# Mutations in an antibody Fv modelled against angiotensin-converting enzyme 2

Target, angiotensin-converting enzyme 2 from Pentapetalae (possibly a single domain): MSDSSSQYIHMVQHLIEECIIFNMSQEECMNALSKHANIQPIITSTVWKELEKENKEFFEAYNKKRV

Starting Fv (each chain numbered sequentially; H: marks heavy-chain residues, L: light-chain residues, and target residues have no prefix): VH: QVQLKESGPGLVAPSQSLSITCTVSGFPVSDYSVNWVRQPPGKGLEWLGMIEANGSTYYNSALKSRLSISKDNSKSQVFLKMNSLHTDDTARYYCARSKLFRITYWGQGTTLTVSS VL: DIQMTQSPASLSASVGETVTITCRASGNINNNLAWYQQKQGKSPQLLVYYTSFLADGVPSRFSGSGSGTQYSLKINSLQPEDFGSYYCQHYDGGSWTFGGGTKLEIK

Here is the predicted structure of the unmutated complex.
């Protein structure tokens, strides 16, 4: 159970990192993962926020320059 | 303290295989990507591949048929195997931790010489 | 796969000069580019990530810029500790590529 949940979260994190390679916003990523991978937007947003919390400088830079 | 240390055979004959172990401390290999990078004497850096936190592996396409990366989360070790060595594989081999595309911690590297 | 062409391969400069190193990608890399410094006999160190953002502890005399396929690292007012080799690096989801490197030597 915990291994399955951990594997799922790592998969979601990997997919978020793929979205970041394409310069997507959090909202765009939530929509893409919902449409193409059947991931609930709340799960995507939760994992995105945890990534942001652990990597504040990167996300500040990414959000500033991505546009 | 985050540390990575490479350990390998030093000298290997052509056509043999290479095994290098990256032993890490200060972080769990289940949470970070570990990259392998080599540098031939006097030359530039060459990315070999990586293993992600979830165990997914990615390889330099030119070398993919000869490379294998694996890890043991419980031992905090990452392994590089390379088959069918030639003298061109002589290089310093690094393991290096990354997260969100940034490689911020590098081992000191270990030298491999491929010679008869 | 994206190829990175870094230039120049070597460069001689004096302390106090300003230098620029460039990398050209074979296709659009969406600002997914980093710069690394390697001093003689040492492991590489991250300088710049996401085109233009300095890694922790990197002096402000370093700056990165670029977009699309053309990227640059500029070093203002060179210091003795800046001599060494520099590498650009493209990253994406499953393929990471270093440029060929630029060796910066004291004139």

All structures and effects described here are computed, and none has been confirmed by experiment.

## 1. L:S52D

Grafting L:S52D onto the starting design, the initial baseline, leaves its predicted grip about unchanged. In CDR-L2, L:Ser52 only grazes Lys65, whereas aspartate forms a salt bridge with it. Losses elsewhere, including L:Thr51 packing on the same lysine, may offset that gain. The baseline stays.

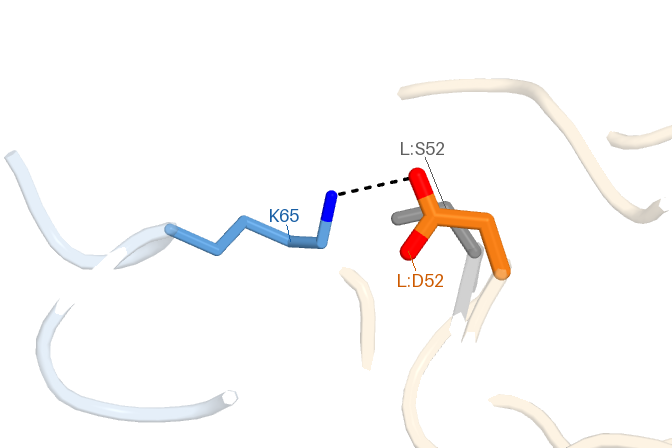
L:S52D beside Lys65, with the old side chain gray, the new one orange and target residues blue. In every panel, a dashed line is a polar contact in that particular model; the discussion ignores those that don't recur across predictions.

## 2. H:E52Y

Mutant H:E52Y is predicted to be a severely compromised binder and is dropped. H:Glu52 in CDR-H2 hydrogen-bonds to His14 while lying near the like-charged Glu17. Tyrosine removes that charge, but no reliable complex emerges, possibly because the ring is too bulky here.

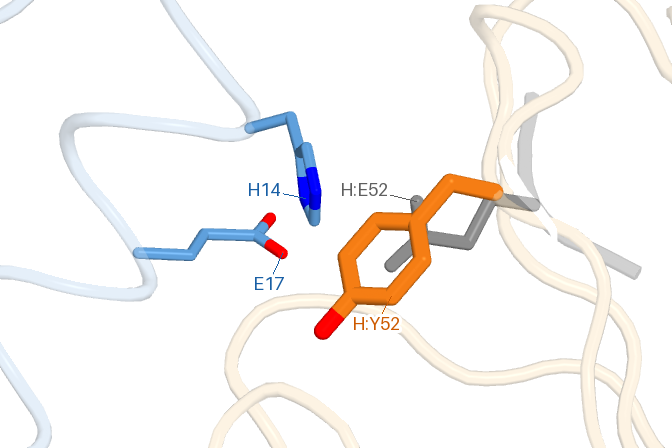
H:E52Y with His14 and Glu17.

## 3. H:N54D

If H:N54D is made, the Fv is expected to bind far worse, so asparagine stays. H:Asn54 in CDR-H2 packs against His10. Aspartate has nearly the same shape but adds a negative charge; its placement is too uncertain for contacts to explain the drop.

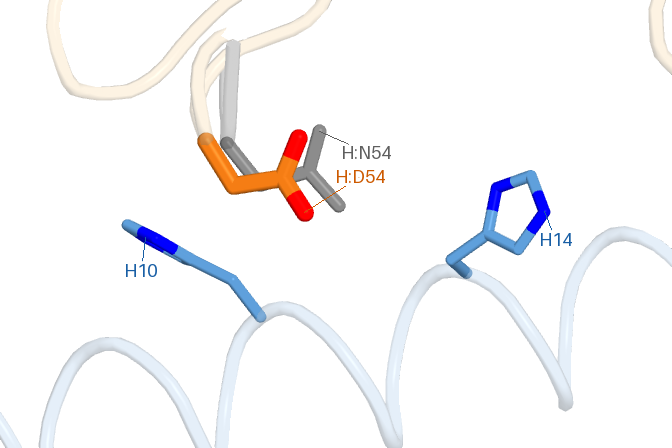
H:N54D overlaid on the earlier design's pose, with His10 and His14.

## 4. H:K99Q

Introducing H:K99Q greatly loosens the predicted grip, and the baseline is retained. H:Lys99 in CDR-H3 forms a salt bridge with Glu54, which neutral glutamine cannot do. The mutant does not dock convincingly, suggesting that this baseline relies on the charge pair.

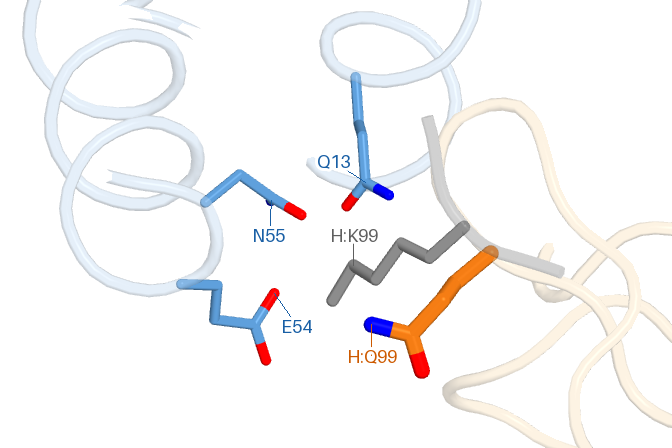
H:K99Q with Gln13, Glu54 and Asn55.

## 5. H:E52Y/H:K99Q

Mutant H:E52Y/H:K99Q is modelled as a much poorer binder and is discarded. It replaces both the glutamate bonded to His14 and the lysine paired with Glu54. As with each mutation alone, no dependable binding mode appears.

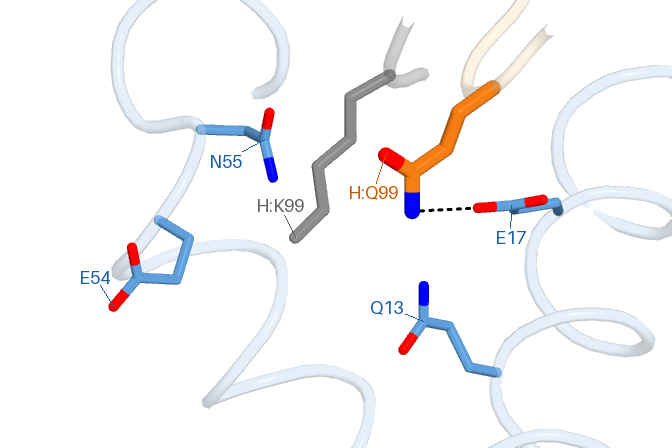
The H:K99Q site of the double mutant, with Gln13, Glu17, Glu54 and Asn55.

## 6. H:S30T/H:E52Y

With H:S30T/H:E52Y, binding is expected to be far worse, and neither mutation is kept. H:Ser30 in CDR-H1 only brushes His10, and threonine adds a methyl group there. The complex is again uncertain. H:E52Y suffices for that outcome, so the threonine's own effect is unknown.

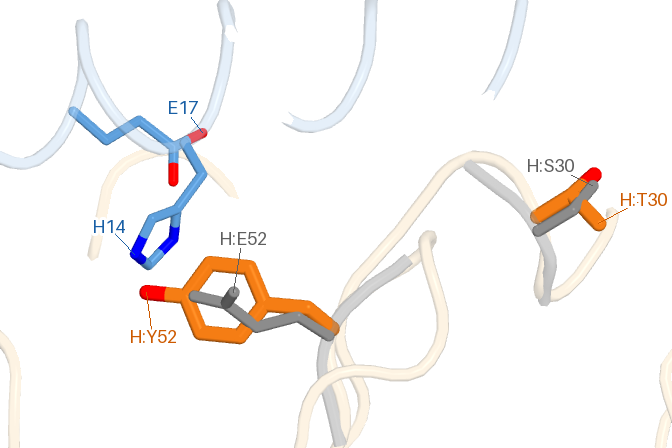
H:S30T/H:E52Y overlaid on the earlier design's pose, with His14 and Glu17.

## 7. L:F53I

Grafting L:F53I onto the baseline improves its predicted grip. In CDR-L2, L:Phe53 packs on Ala61, Lys64 and Lys65, while isoleucine lies further back along that helix, against Glu57, Phe58 and Ala61. L:Tyr50 also gains packing on Phe58 and Ala61.

The smaller, branched side chain probably lets the loop settle onto this hydrophobic patch, outweighing the hydrogen bonds lost from L:Asn30 and L:Asn32. In the heavy chain, H:Ala53 takes over from H:Asn54 in packing on His10. This mutant becomes the baseline.

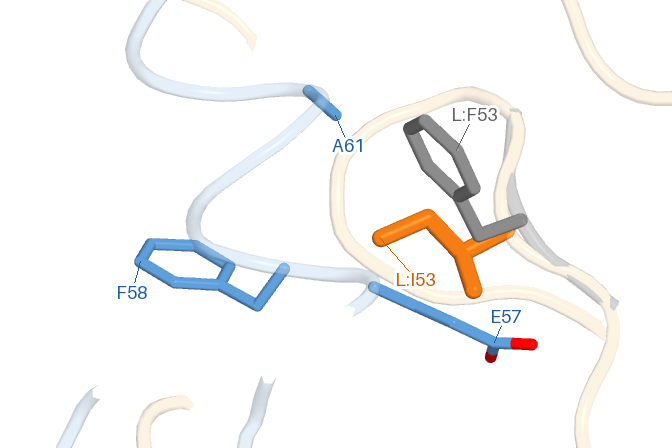
L:F53I with Glu57, Phe58 and Ala61, the old binder overlaid on the new pose.

## 8. H:N54D

On the new baseline, mutant H:N54D is predicted to be a roughly equivalent binder and is not adopted. Asparagine now only skims Met11, and aspartate lightly touches His10 and Met11. This looser contact may be why the charge is tolerated here, unlike in the starting design.

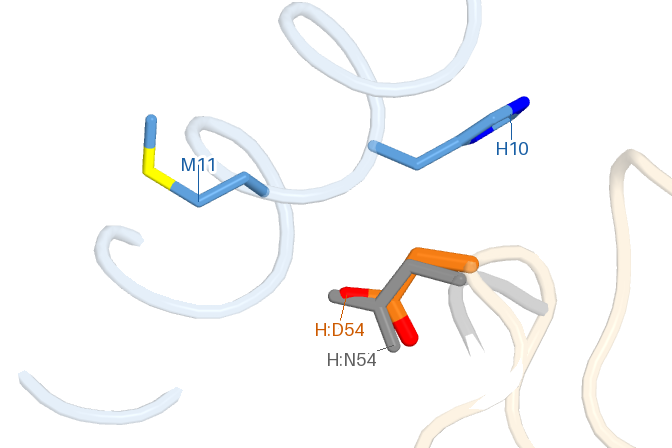
H:N54D with His10 and Met11.

## 9. L:S52D

If L:S52D is added now, the Fv is expected to bind better. L:Ser52 hydrogen-bonds to Lys65 in this baseline, and aspartate converts that bond into a salt bridge. In contrast to the first mutant, no contacts are lost elsewhere, which may let the charge pairing pay off. L:S52D joins L:F53I in the baseline.

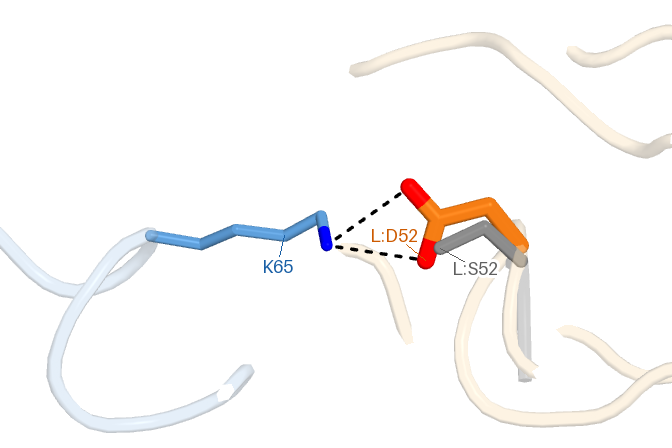
L:S52D with Lys65.

## 10. H:N54D

Placing H:N54D on this baseline leaves the predicted grip much the same. Asparagine makes only glancing contact with His10 and Met11, whereas aspartate packs on Gln7 and His10. The added packing brings no clear benefit, and asparagine remains.

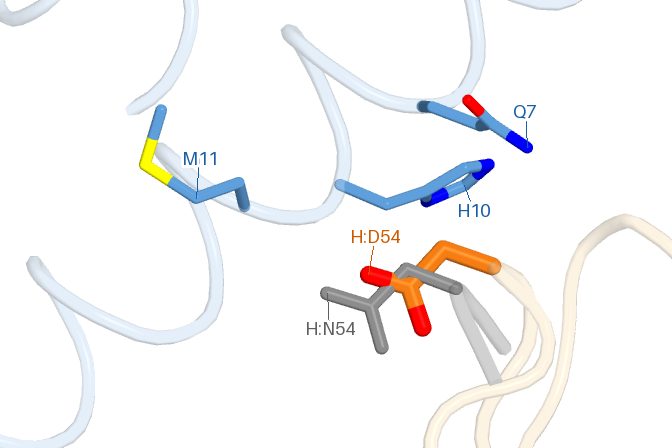
H:N54D with Gln7, His10 and Met11.

## 11. H:D31L/H:K99R

Mutant H:D31L/H:K99R is computed to be a far weaker binder and is rejected. At H:31 in CDR-H1, both aspartate and leucine just reach His10. H:Lys99 now only grazes Glu54 and Asn55, and arginine brushes Gln13, Glu17, Leu51 and Glu54 without forming a salt bridge. H:Phe101 loses its packing on Glu17. The larger arginine may disturb CDR-H3, but the two mutations' effects cannot be separated.

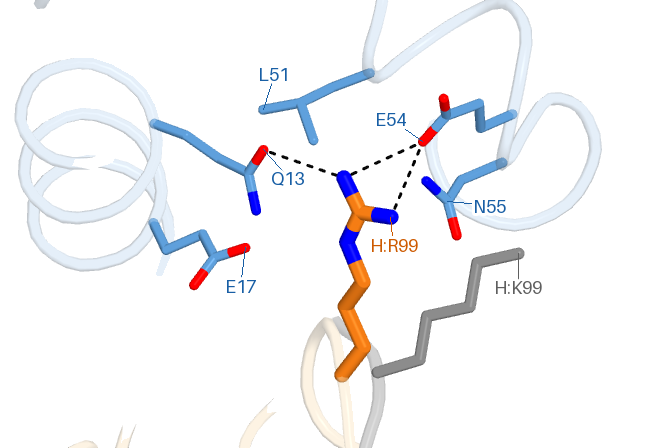
The H:K99R site of the double mutant, with Gln13, Glu17, Leu51, Glu54 and Asn55.

## 12. H:K99Q

If H:K99Q is made on the current baseline, the Fv is expected to bind about equally well. Glutamine replaces the lysine's faint contacts with a hydrogen bond to Asn55. There is no longer a Glu54 salt bridge to lose, which plausibly explains the contrast with mutant 4. Lysine is kept.

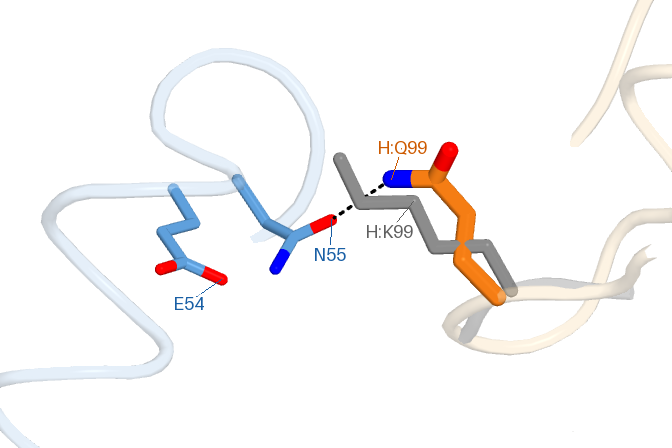
H:K99Q with Glu54 and Asn55.

## 13. L:Y50L

Grafting L:Y50L onto the baseline sharply loosens its predicted grip, so tyrosine stays. L:Tyr50 in CDR-L2 packs on Phe58, Ala61, Tyr62 and Lys65. Leucine reaches the same residues and adds a backbone hydrogen bond to Lys65, so its own contacts do not explain the drop.

Elsewhere, the H:Lys99 salt bridge returns, but H:Leu100 leaves Glu17, L:Asn31 leaves Lys65, and L:Asn30 loses its bond to the Ile21 backbone. The broad aromatic ring may help seat the surrounding loops.

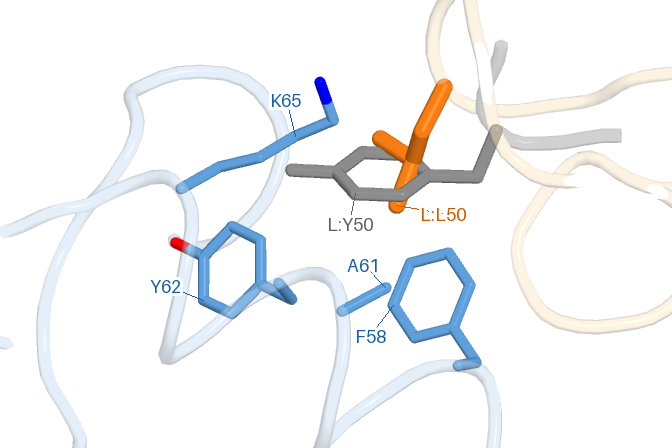
L:Y50L with Phe58, Ala61, Tyr62 and Lys65.

## 14. L:D52P

Mutant L:D52P is predicted to be a badly compromised binder and is set aside. Aspartate's salt bridge to Lys65 disappears, and proline keeps no steady contact with the target. Its rigid ring, which lacks a backbone amide hydrogen, may also distort CDR-L2.

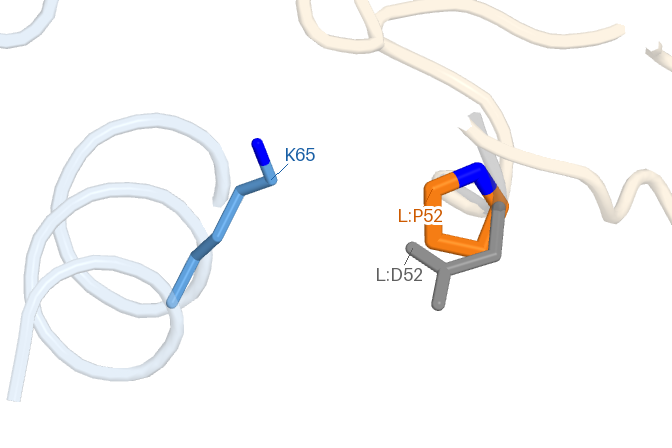
L:D52P with Lys65.

## 15. L:Y50V

With L:Y50V, the Fv is expected to bind much worse, and the baseline stands. Valine keeps the tyrosine's packing on Phe58 and Lys65 but misses Ala61 and Tyr62. L:Asn30 and L:Asn31 lose the same contacts as with leucine, and L:Ile53 leaves Glu57. Both replacements suggest that a smaller aliphatic side chain cannot do the tyrosine's job.

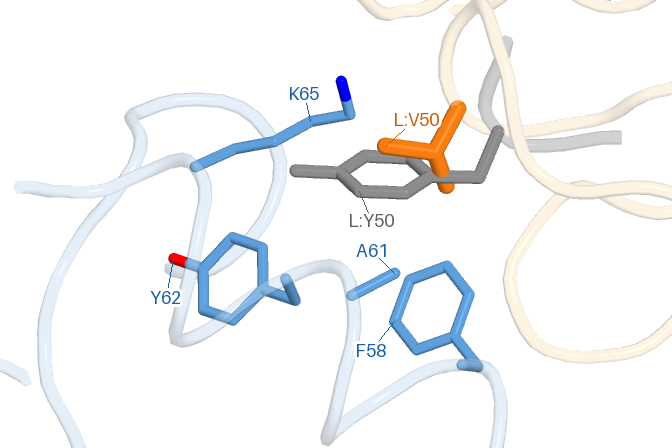
L:Y50V with Phe58, Ala61, Tyr62 and Lys65.

## 16. H:E52L

Introducing H:E52L leaves the predicted grip essentially unchanged, and glutamate is retained. Leucine preserves the packing on His14, giving up the hydrogen bond but also the like-charge encounter with Glu17. These effects may cancel. Tyrosine's poor showing could therefore reflect size more than lost charge, although it was tested on an earlier baseline.

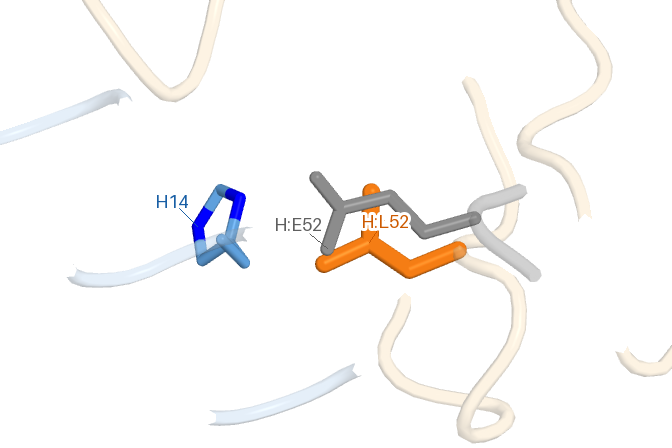
H:E52L with His14.

## 17. H:I103L/L:N32V

Mutant H:I103L/L:N32V is modelled as an improved binder and becomes the baseline. Neither residue at H:103 in CDR-H3 contacts the target steadily, and both residues at L:32 in CDR-L1 only graze Ile21. Elsewhere, H:Asn54 gains packing on Gln7 and the L:Gly93 backbone hydrogen-bonds to His14, while H:Phe101 leaves Glu17. The benefit seems indirect, perhaps through loop positioning, and cannot be assigned to either mutation alone.

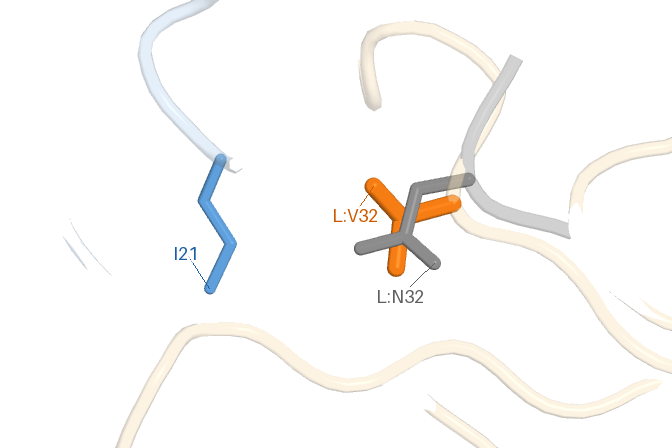
The L:N32V site of the double mutant, with Ile21.

## 18. L:N31D

If L:N31D is made, the Fv is expected to bind about as well, so the baseline is unchanged. L:Asn31 in CDR-L1 packs on Lys65, and aspartate forms a salt bridge there; H:Asp31 also gains a hydrogen bond and packing with His10. Lys65 already pairs with L:Asp52 in the baseline, so a second acidic partner may add little.

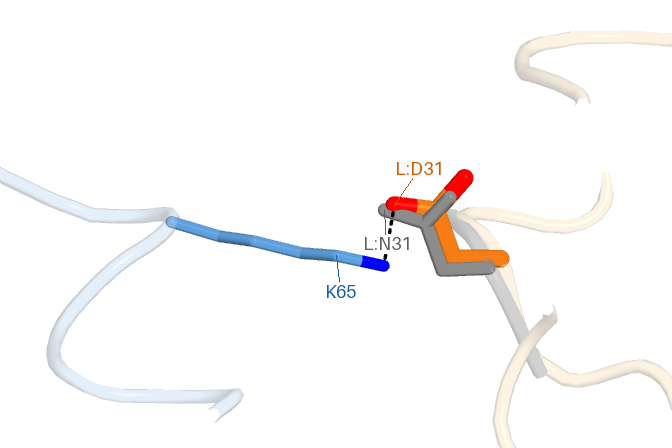
L:N31D with Lys65.

## Final design and interface preferences

The best design carries H:I103L/L:N32V/L:S52D/L:F53I. It has a confidently modelled interface and is predicted to bind far better than the starting Fv.

Final sequence: VH: QVQLKESGPGLVAPSQSLSITCTVSGFPVSDYSVNWVRQPPGKGLEWLGMIEANGSTYYNSALKSRLSISKDNSKSQVFLKMNSLHTDDTARYYCARSKLFRLTYWGQGTTLTVSS VL: DIQMTQSPASLSASVGETVTITCRASGNINNVLAWYQQKQGKSPQLLVYYTDILADGVPSRFSGSGSGTQYSLKINSLQPEDFGSYYCQHYDGGSWTFGGGTKLEIK

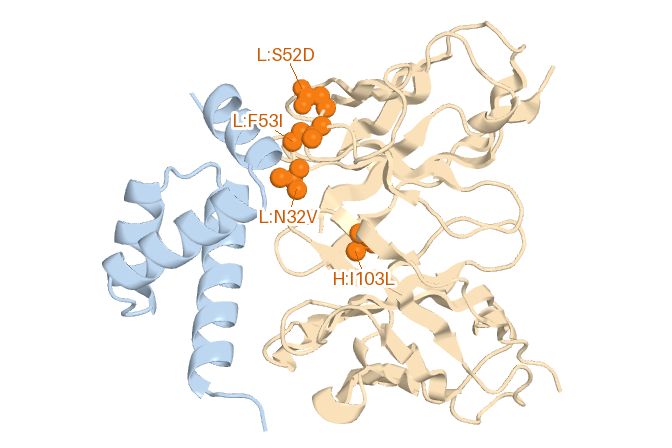
The whole final complex, with the target pale blue, the binder pale orange and side chains that differ from the start as orange spheres.

The predictions favor close hydrophobic packing on the helix bearing Phe58, Ala61 and Tyr62, with tyrosine at L:50 and the compact isoleucine at L:53. Once that isoleucine is present, they favor aspartate at L:52 to pair with Lys65. H:Leu103 and L:Val32 are supported only as a pair.

H:Leu100 and H:Phe101 also cover Phe58, while H:Phe101 and L:Tyr91 pack on Ile21. Hydrogen bonds link H:Tyr58 and L:Gly93 to His14, and H:Arg102 to Asn55. None of these binder positions was varied, so their roles rest on the modelled contacts alone.

Against His14, H:52 accommodates a medium-sized glutamate or leucine. H:54 accepts asparagine or aspartate, and H:99 lysine or glutamine, but only on the later baselines. The predictions argue against tyrosine at H:52, leucine or valine at L:50, proline at L:52 and the combination H:D31L/H:K99R, and they show no clear gain from a second acid beside Lys65.